# An antibody Fv against a DUF7740 domain-containing protein

The site on this Caudoviricetes DUF7740 domain-containing protein posed a problem of mixed chemistry. Its helices displayed methionine, leucine and phenylalanine among acidic and basic residues, so a binder had to cover nonpolar surface while leaving the nearby charges paired or solvated.

Target sequence: MDEKEQLVLEYYDCIMTCELSVAMARKFGEYENKALRSCCKMLGKRIKNDSIRRIIKGVQKANYPVGALAKIRREFDEACG

Starting Fv: VH: EVQLVQSGAEVKKPGESLKISCKGSGYHETYGWLGWVRQMPGKGLEWMGIIFPLLDLIRYSPSFQGQVTISADKSITTAYLQWSSLKASDTAMYYCARSTEYKGRGFAYWGQGTLVTVSS VL: DIVMTQTPLSSPVTLGQPASISCRSSQSLLDDYGDNDLSWLQQRPGQPPRLLIYKASNRASGVPDRFSGSGAGTDFTLKISRVEAEDVGVYYCMQENVAELTFGGGTKVEIK

All structures and binding outcomes described here were computed, and none was measured in an experiment. The prefixes H: and L: mark the binder's heavy and light chains, and unprefixed residues belong to the target. Numbering is sequential along each chain. Each variant was built on the best design so far, called the template.

## 1. H:Trp33Tyr + L:Asn97Val

H:Trp33, in CDR-H1, lay against Met24, Lys27 and Phe28, while L:Asn97 grazed Lys27. The variant was predicted to be better able to bind, and became the template. H:Tyr33 kept Met24 and Lys27, and L:Val97 remained peripheral. Elsewhere, H:Tyr31 gained a hydrogen bond to Asp13 and H:Arg59 a salt bridge to Glu30. The smaller ring may have let its neighbours settle, although neither swap was isolated.

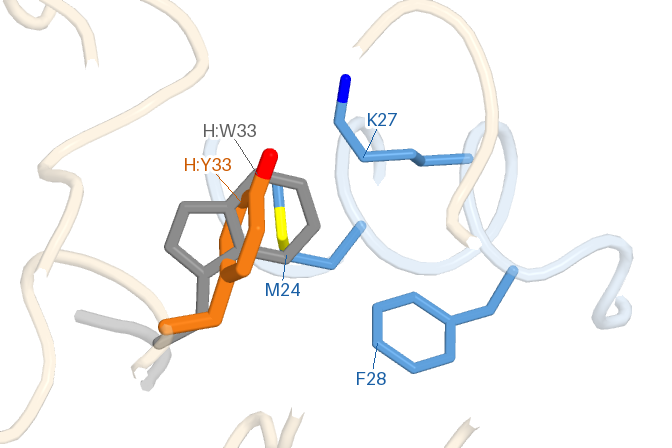
H:Trp33Tyr beside Met24, Lys27 and Phe28, with the old side chain gray, the new one orange and target residues blue. The close-ups each come from a single predicted structure, whose polar contacts are dashed; a bond that most other predictions lack is treated as absent in the text.

## 2. H:Tyr31Ile + H:Ile58Lys + L:Val97Leu

H:Tyr31 bonded to Asp13 and touched Met16, whereas H:Ile58 only brushed Phe28 and L:Val97 Lys27. On this prediction, binding would be about the same, so the template stayed. H:Ile31 barely reached Leu20, and the other two remained marginal. The tyrosine's hydrogen bond therefore seemed dispensable.

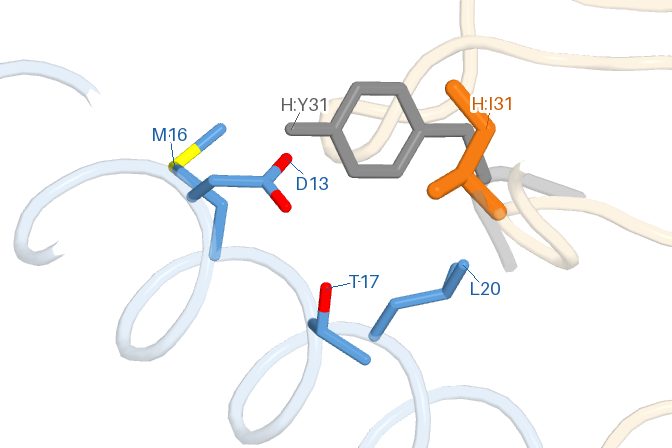
H:Tyr31Ile with Asp13, Met16, Thr17 and Leu20.

## 3. H:Tyr31Val + H:Glu101Ser + H:Gly104Thr

H:Tyr31 engaged Asp13 and Met16. In CDR-H3, H:Glu101 rested on Met24 and H:Gly104 had no steady partner. The swaps rendered the modelled binder stickier, and all were kept. In a shifted pose, H:Val31 met Leu20 and Ser21, H:Thr104 covered Leu20, and H:Ser101 skimmed it. H:Tyr33 gained Phe28 and a hydrogen bond to the Met24 backbone. Compact side chains plausibly fitted this helix better as a group.

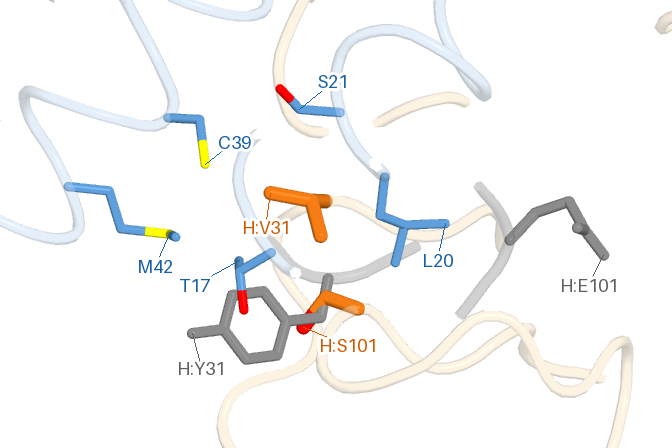
H:Tyr31Val + H:Glu101Ser near Thr17, Leu20 and Ser21, with the old binder laid onto the new pose.

## 4. H:Val31Phe + L:Val98Gln + L:Ala99Pro

H:Val31 sat on Leu20 and Ser21, and L:Val98 grazed Lys27. L:Ala99 touched Phe28 and shared a backbone-to-backbone hydrogen bond with Lys27. Predicted engagement fell far below the template's, and no reliable pose emerged. Proline lacks an amide hydrogen and could have disrupted that bond, though the bulky phenylalanine was also suspect.

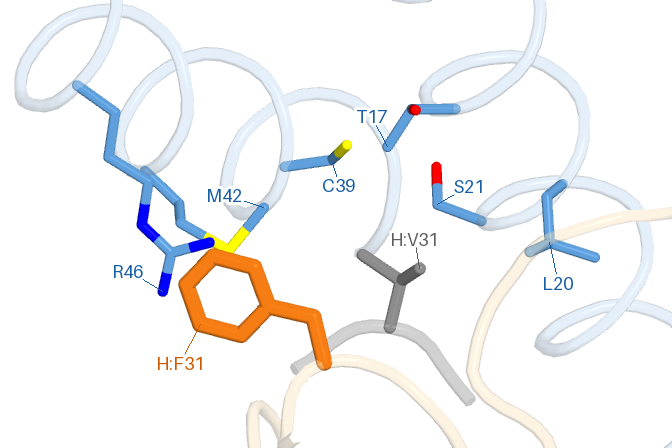
H:Val31Phe laid onto the template's pose near Thr17, Leu20, Ser21 and Met42.

## 5. H:Tyr33Arg + H:Tyr102His + L:Tyr33His

H:Tyr33 contacted Met24, Lys27 and Phe28, and L:Tyr33 covered Ala23 and Arg26. H:Tyr102 lightly touched Asp13, Thr17 and Leu20. The swaps were expected to weaken the complex greatly, and the binder could not be placed with confidence. One possible cause was arginine's charge, set against nonpolar surface and close to Lys27.

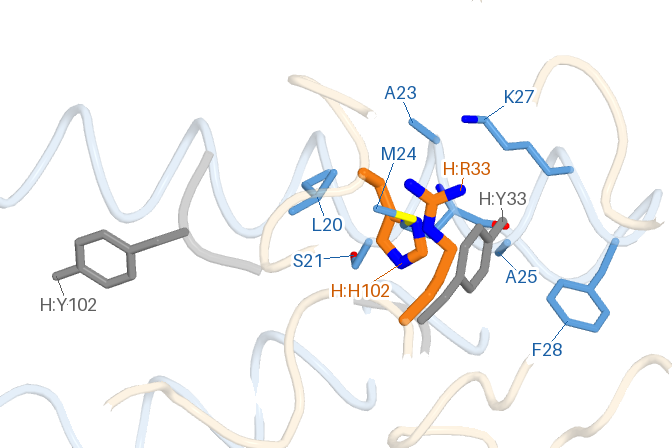
H:Tyr33Arg + H:Tyr102His laid onto the template's pose near Leu20, Met24, Lys27 and Phe28.

## 6. H:Arg59Ile + H:Ser99Tyr

H:Arg59 lay along Phe28 and bonded to its backbone, while H:Ser99 just reached Met24. The variant was predicted to be far less able to bind, and its pose was uncertain. Tyrosine may have overfilled the space by Met24, but the two effects were not separated.

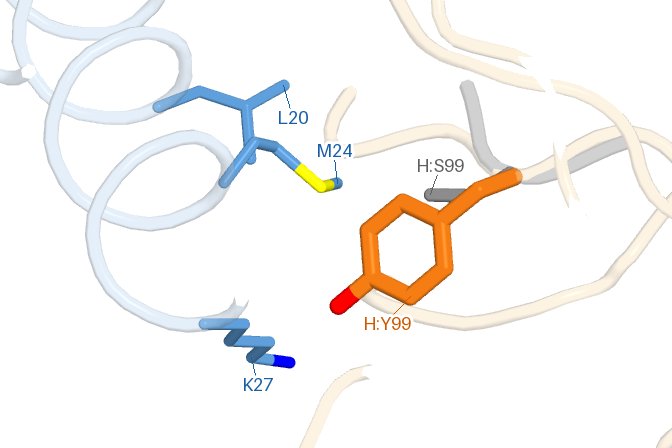
H:Ser99Tyr laid onto the template's pose beside Leu20, Met24 and Lys27.

## 7. L:Glu100Arg

L:Glu100, in CDR-L3, had no lasting contact with the target. By the calculation, reversing its charge would make binding much weaker. No dependable pose remained, and target contacts offered no explanation. The swap may have upset the balance of charge among the binder's own loops.

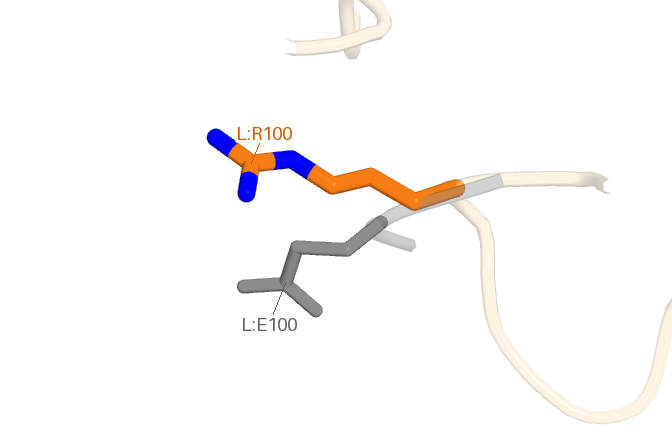
L:Glu100Arg, with no target residue close enough to draw.

## 8. L:Glu96Tyr

L:Glu96 held Lys27 through a salt bridge and a hydrogen bond from its own backbone. Tyrosine left the modelled binder far less sticky, without a settled pose. A neutral ring cannot replace a carboxylate's charge, so Lys27 probably lost an important partner.

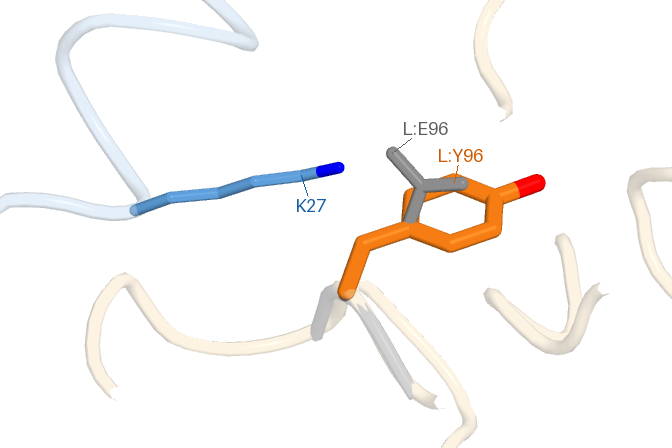
L:Glu96Tyr laid onto the template's pose beside Lys27.

## 9. H:Gly32Gln + H:Ile50Trp + L:Val98Trp

H:Ile50 pressed against Phe28, while H:Gly32 skimmed Met24 and L:Val98 Lys27. Computed engagement was sharply reduced, and no credible pose was found. All three swaps added bulk, which suggested crowding without singling out a position.

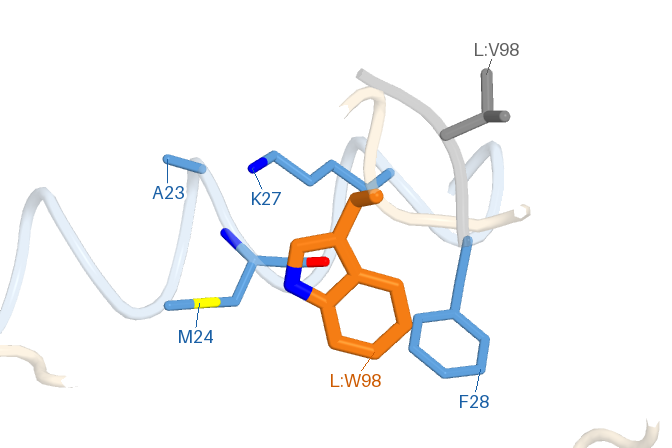
L:Val98Trp laid onto the template's pose near Ala23, Met24, Lys27 and Phe28.

## 10. H:Ser101Phe

H:Ser101 made only glancing contact with Leu20. The swap was expected to weaken the complex severely. H:Phe101 reached Met16, but the pose shifted. Although H:Phe52 and H:Leu55 gained contacts, H:Val31 lost Ser21, and H:Tyr33 lost Phe28 and its bond to Met24. Accommodating the ring apparently cost more than the new packing repaid.

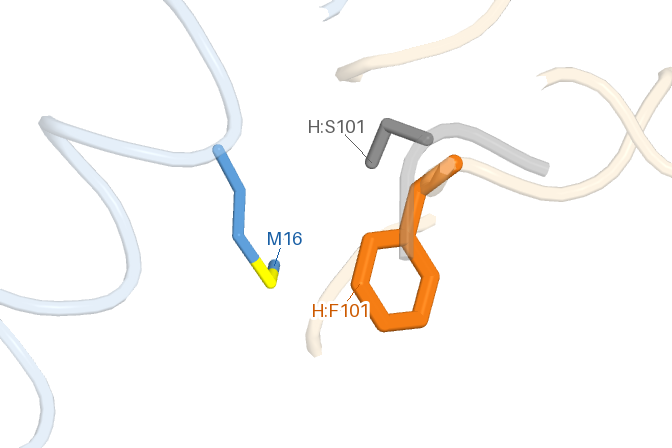
H:Ser101Phe beside Met16, with the old binder laid onto the new pose.

## 11. H:Thr30Met + H:Lys103Asn

H:Thr30 rested on Met42, and H:Lys103 grazed Asp13. The variant was predicted to be less able to bind. H:Met30 found no steady partner, H:Asn103 brushed Met16, and H:Val31 and H:Tyr33 both lost contacts. Either the lost packing or the removal of a positive charge near Asp13 could have been responsible.

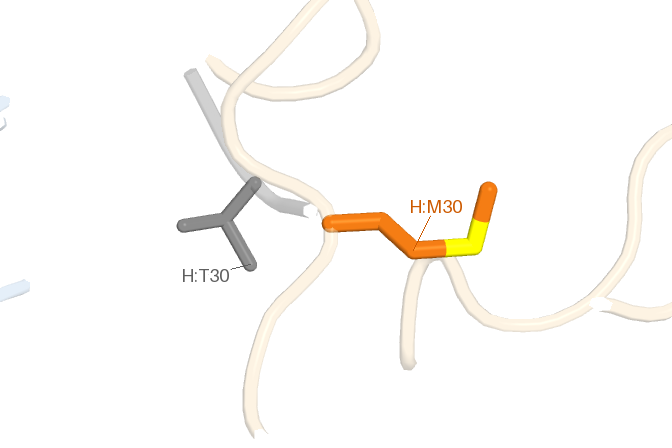
H:Thr30Met, with the old binder laid onto the new pose and no target residue within drawing range.

## 12. H:Leu57Phe + H:Ile58Gln

In CDR-H2, H:Leu57 lay against the target's Phe28 and Tyr31, and H:Ile58 barely reached Phe28. On this prediction, binding would be much weaker, with no trustworthy pose. A rigid ring may have fitted poorly where leucine had nestled, although glutamine could also have unsettled the loop.

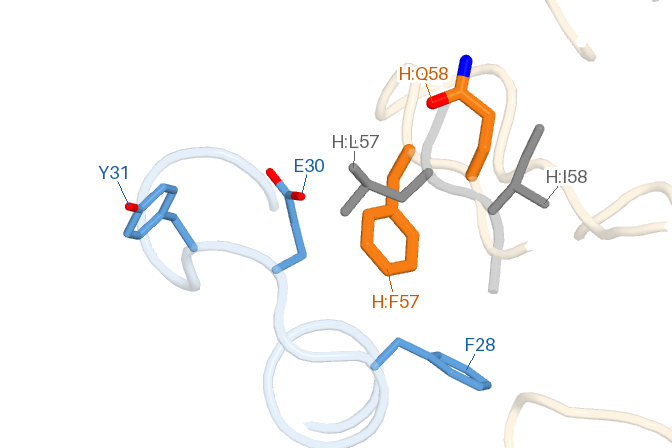
H:Leu57Phe + H:Ile58Gln with the target's Phe28, Glu30 and Tyr31.

## 13. H:Arg105Asp + L:Glu100Arg

Neither original residue touched the target steadily. Together, the swaps rendered the modelled binder stickier, and both entered the template. The new residues also lacked steady contacts, but the pose moved. H:Phe52 took over Leu20 and Ser21 from H:Val31, H:Leu55 gained Ser38, and H:Tyr33 lost its bond to Met24.

L:Glu100Arg alone had fared very badly in variant 7, so H:Arg105Asp rescued it. The two positions may have needed opposite charges to organize the loops, a relationship that the double reversal preserved.

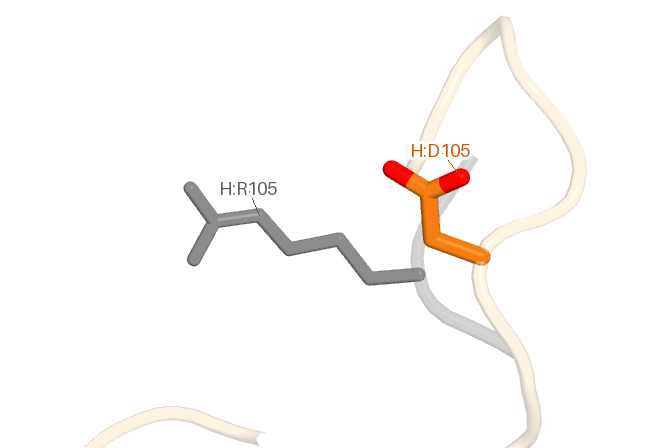
H:Arg105Asp, with the old binder laid onto the new pose and no target residue near enough to draw.

## 14. H:Tyr102Asn

In the new template, H:Tyr102 hydrogen-bonded to Asp13 and covered Met16 and Thr17. Predicted engagement improved, and the swap was kept. H:Asn102 retained that packing and bonded to the Asp13 backbone. H:Val31 gained Thr17, H:Tyr33 Leu20 and H:Leu54 Met42, while some contacts lapsed, including that of H:Phe52 with Phe28. The short amide probably let the loop sit more snugly against the helix.

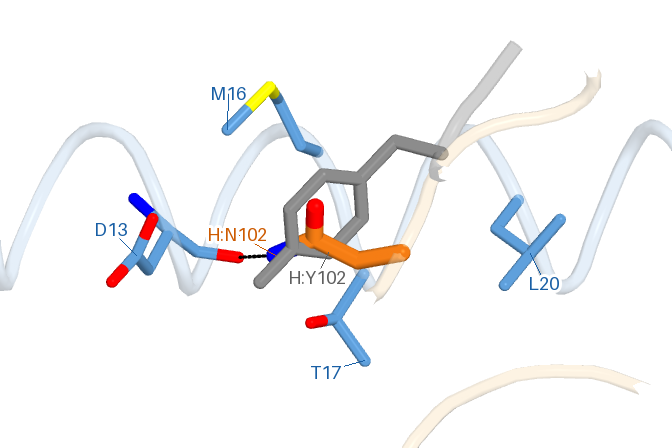
H:Tyr102Asn with Asp13, Met16, Thr17 and Leu20.

## 15. H:Arg59Gly

H:Arg59 still lay along Phe28 and bonded to its backbone. Removing the side chain was expected to leave the complex about as stable, and the template stayed. H:Gly59 only grazed Phe28, while H:Leu55 gained Ser21. Arginine's contacts perhaps barely repaid the cost of ordering and desolvating it.

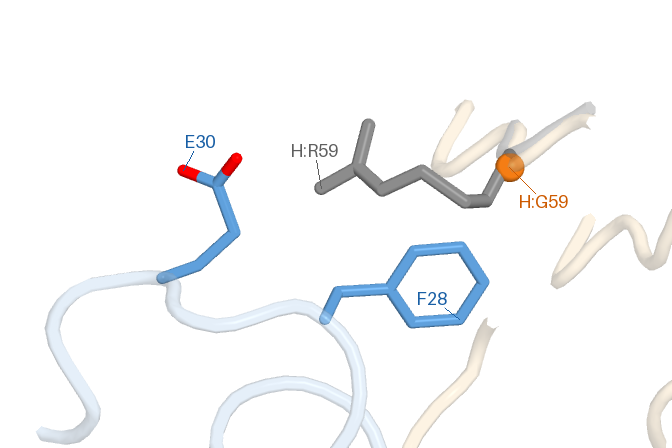
H:Arg59Gly beside Phe28 and Glu30.

## 16. H:Arg59Gly + L:Val97Pro

H:Arg59 engaged Phe28, and L:Val97 brushed Lys27. The variant was predicted to be far less able to bind. Both new residues made only light contacts, which did not explain the drop. Because glycine alone had been neutral, proline was implicated. It may have strained the backbone through which L:Glu96 and L:Ala99 held Lys27.

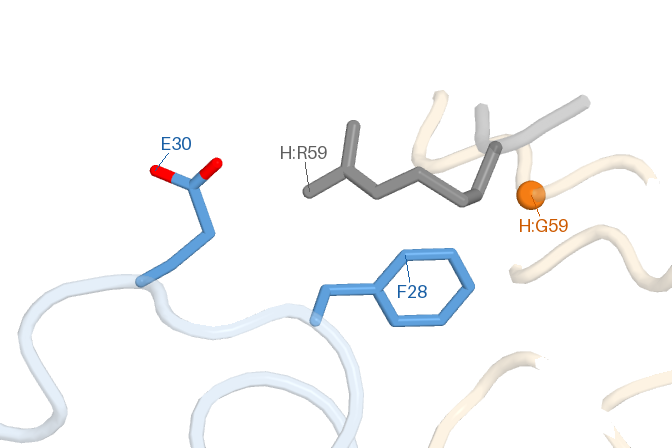
The H:Arg59Gly swap of this pair, with Phe28 and Glu30.

## 17. H:Val31Leu + H:Leu55Val + H:Asn102Arg

H:Val31 touched Thr17, and H:Leu55 covered Ala35, Ser38 and Cys39. H:Asn102 met Met16, Thr17 and the Asp13 backbone. By the calculation, binding would be much weaker. H:Leu31 and H:Val55 kept the same partners, while H:Arg102 traded Thr17 and the backbone bond for a salt bridge to Asp13, which H:His28 also reached. These new polar contacts seemingly could not offset a poorer fit, whose source remained unclear.

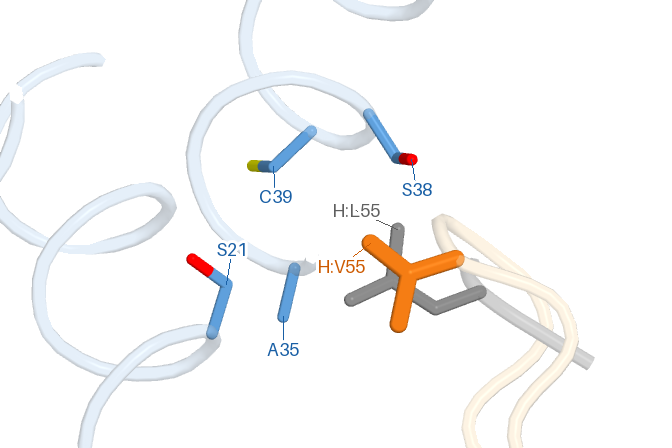
H:Leu55Val with Ser21, Ala35, Ser38 and Cys39.

## 18. H:Arg59Val + H:Asn102Phe

Both original residues bonded to the target's backbone, H:Arg59 at Phe28 and H:Asn102 at Asp13. The swaps left the modelled binder far less sticky and its pose unresolved. Phenylalanine cannot make the hydrogen bond that tyrosine and asparagine had supplied, a plausible cause, though the branched valine may have contributed.

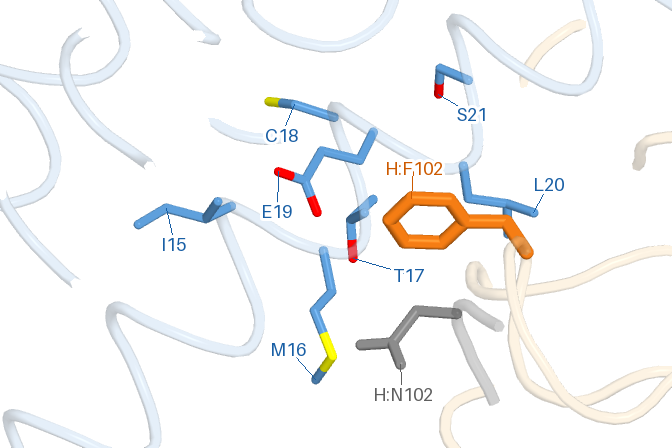
H:Asn102Phe laid onto the template's pose near Met16, Thr17 and Leu20.

## What this target wanted from a binder

Variant 14 was the best design overall, with predicted binding far better than that of the starting Fv. It carried H:Tyr31Val + H:Trp33Tyr + H:Glu101Ser + H:Tyr102Asn + H:Gly104Thr + H:Arg105Asp + L:Asn97Val + L:Glu100Arg.

Final Fv: VH: EVQLVQSGAEVKKPGESLKISCKGSGYHETVGYLGWVRQMPGKGLEWMGIIFPLLDLIRYSPSFQGQVTISADKSITTAYLQWSSLKASDTAMYYCARSTSNKTDGFAYWGQGTLVTVSS VL: DIVMTQTPLSSPVTLGQPASISCRSSQSLLDDYGDNDLSWLQQRPGQPPRLLIYKASNRASGVPDRFSGSGAGTDFTLKISRVEAEDVGVYYCMQEVVARLTFGGGTKVEIK

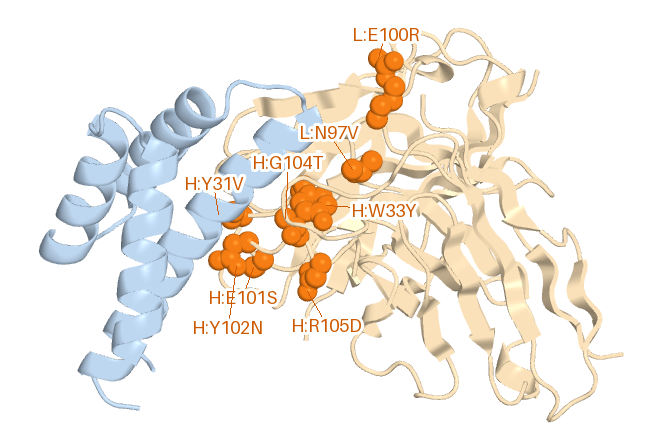
The whole final complex, with the target pale blue, the binder pale orange and side chains that differ from the start as orange spheres.

The predictions favored a largely nonpolar heavy-chain surface. The aromatic H:Tyr33 and H:Phe52 covered Leu20 and Met24, the aliphatic H:Ile50 and H:Leu57 met Phe28, and H:Leu54 and H:Leu55 reached the stretch from Ala35 to Met42. The light chain handled the basic residues: L:Tyr33 engaged Arg26, while Lys27 was held by the acidic L:Asp37 and the backbones of L:Glu96 and L:Ala99.

Around this core, the predictions preferred compact residues at H:31 and H:101, a short hydrogen-bonding side chain at H:102, and opposite charges at H:105 and L:100. H:Arg59 could give way to glycine despite its contacts. They disfavored a large ring at H:101, tyrosine in place of L:Glu96, proline in CDR-L3 and an uncompensated arginine at L:100. Added bulk around Met24 and Phe28 also appeared unfavorable, although that evidence came only from combined swaps.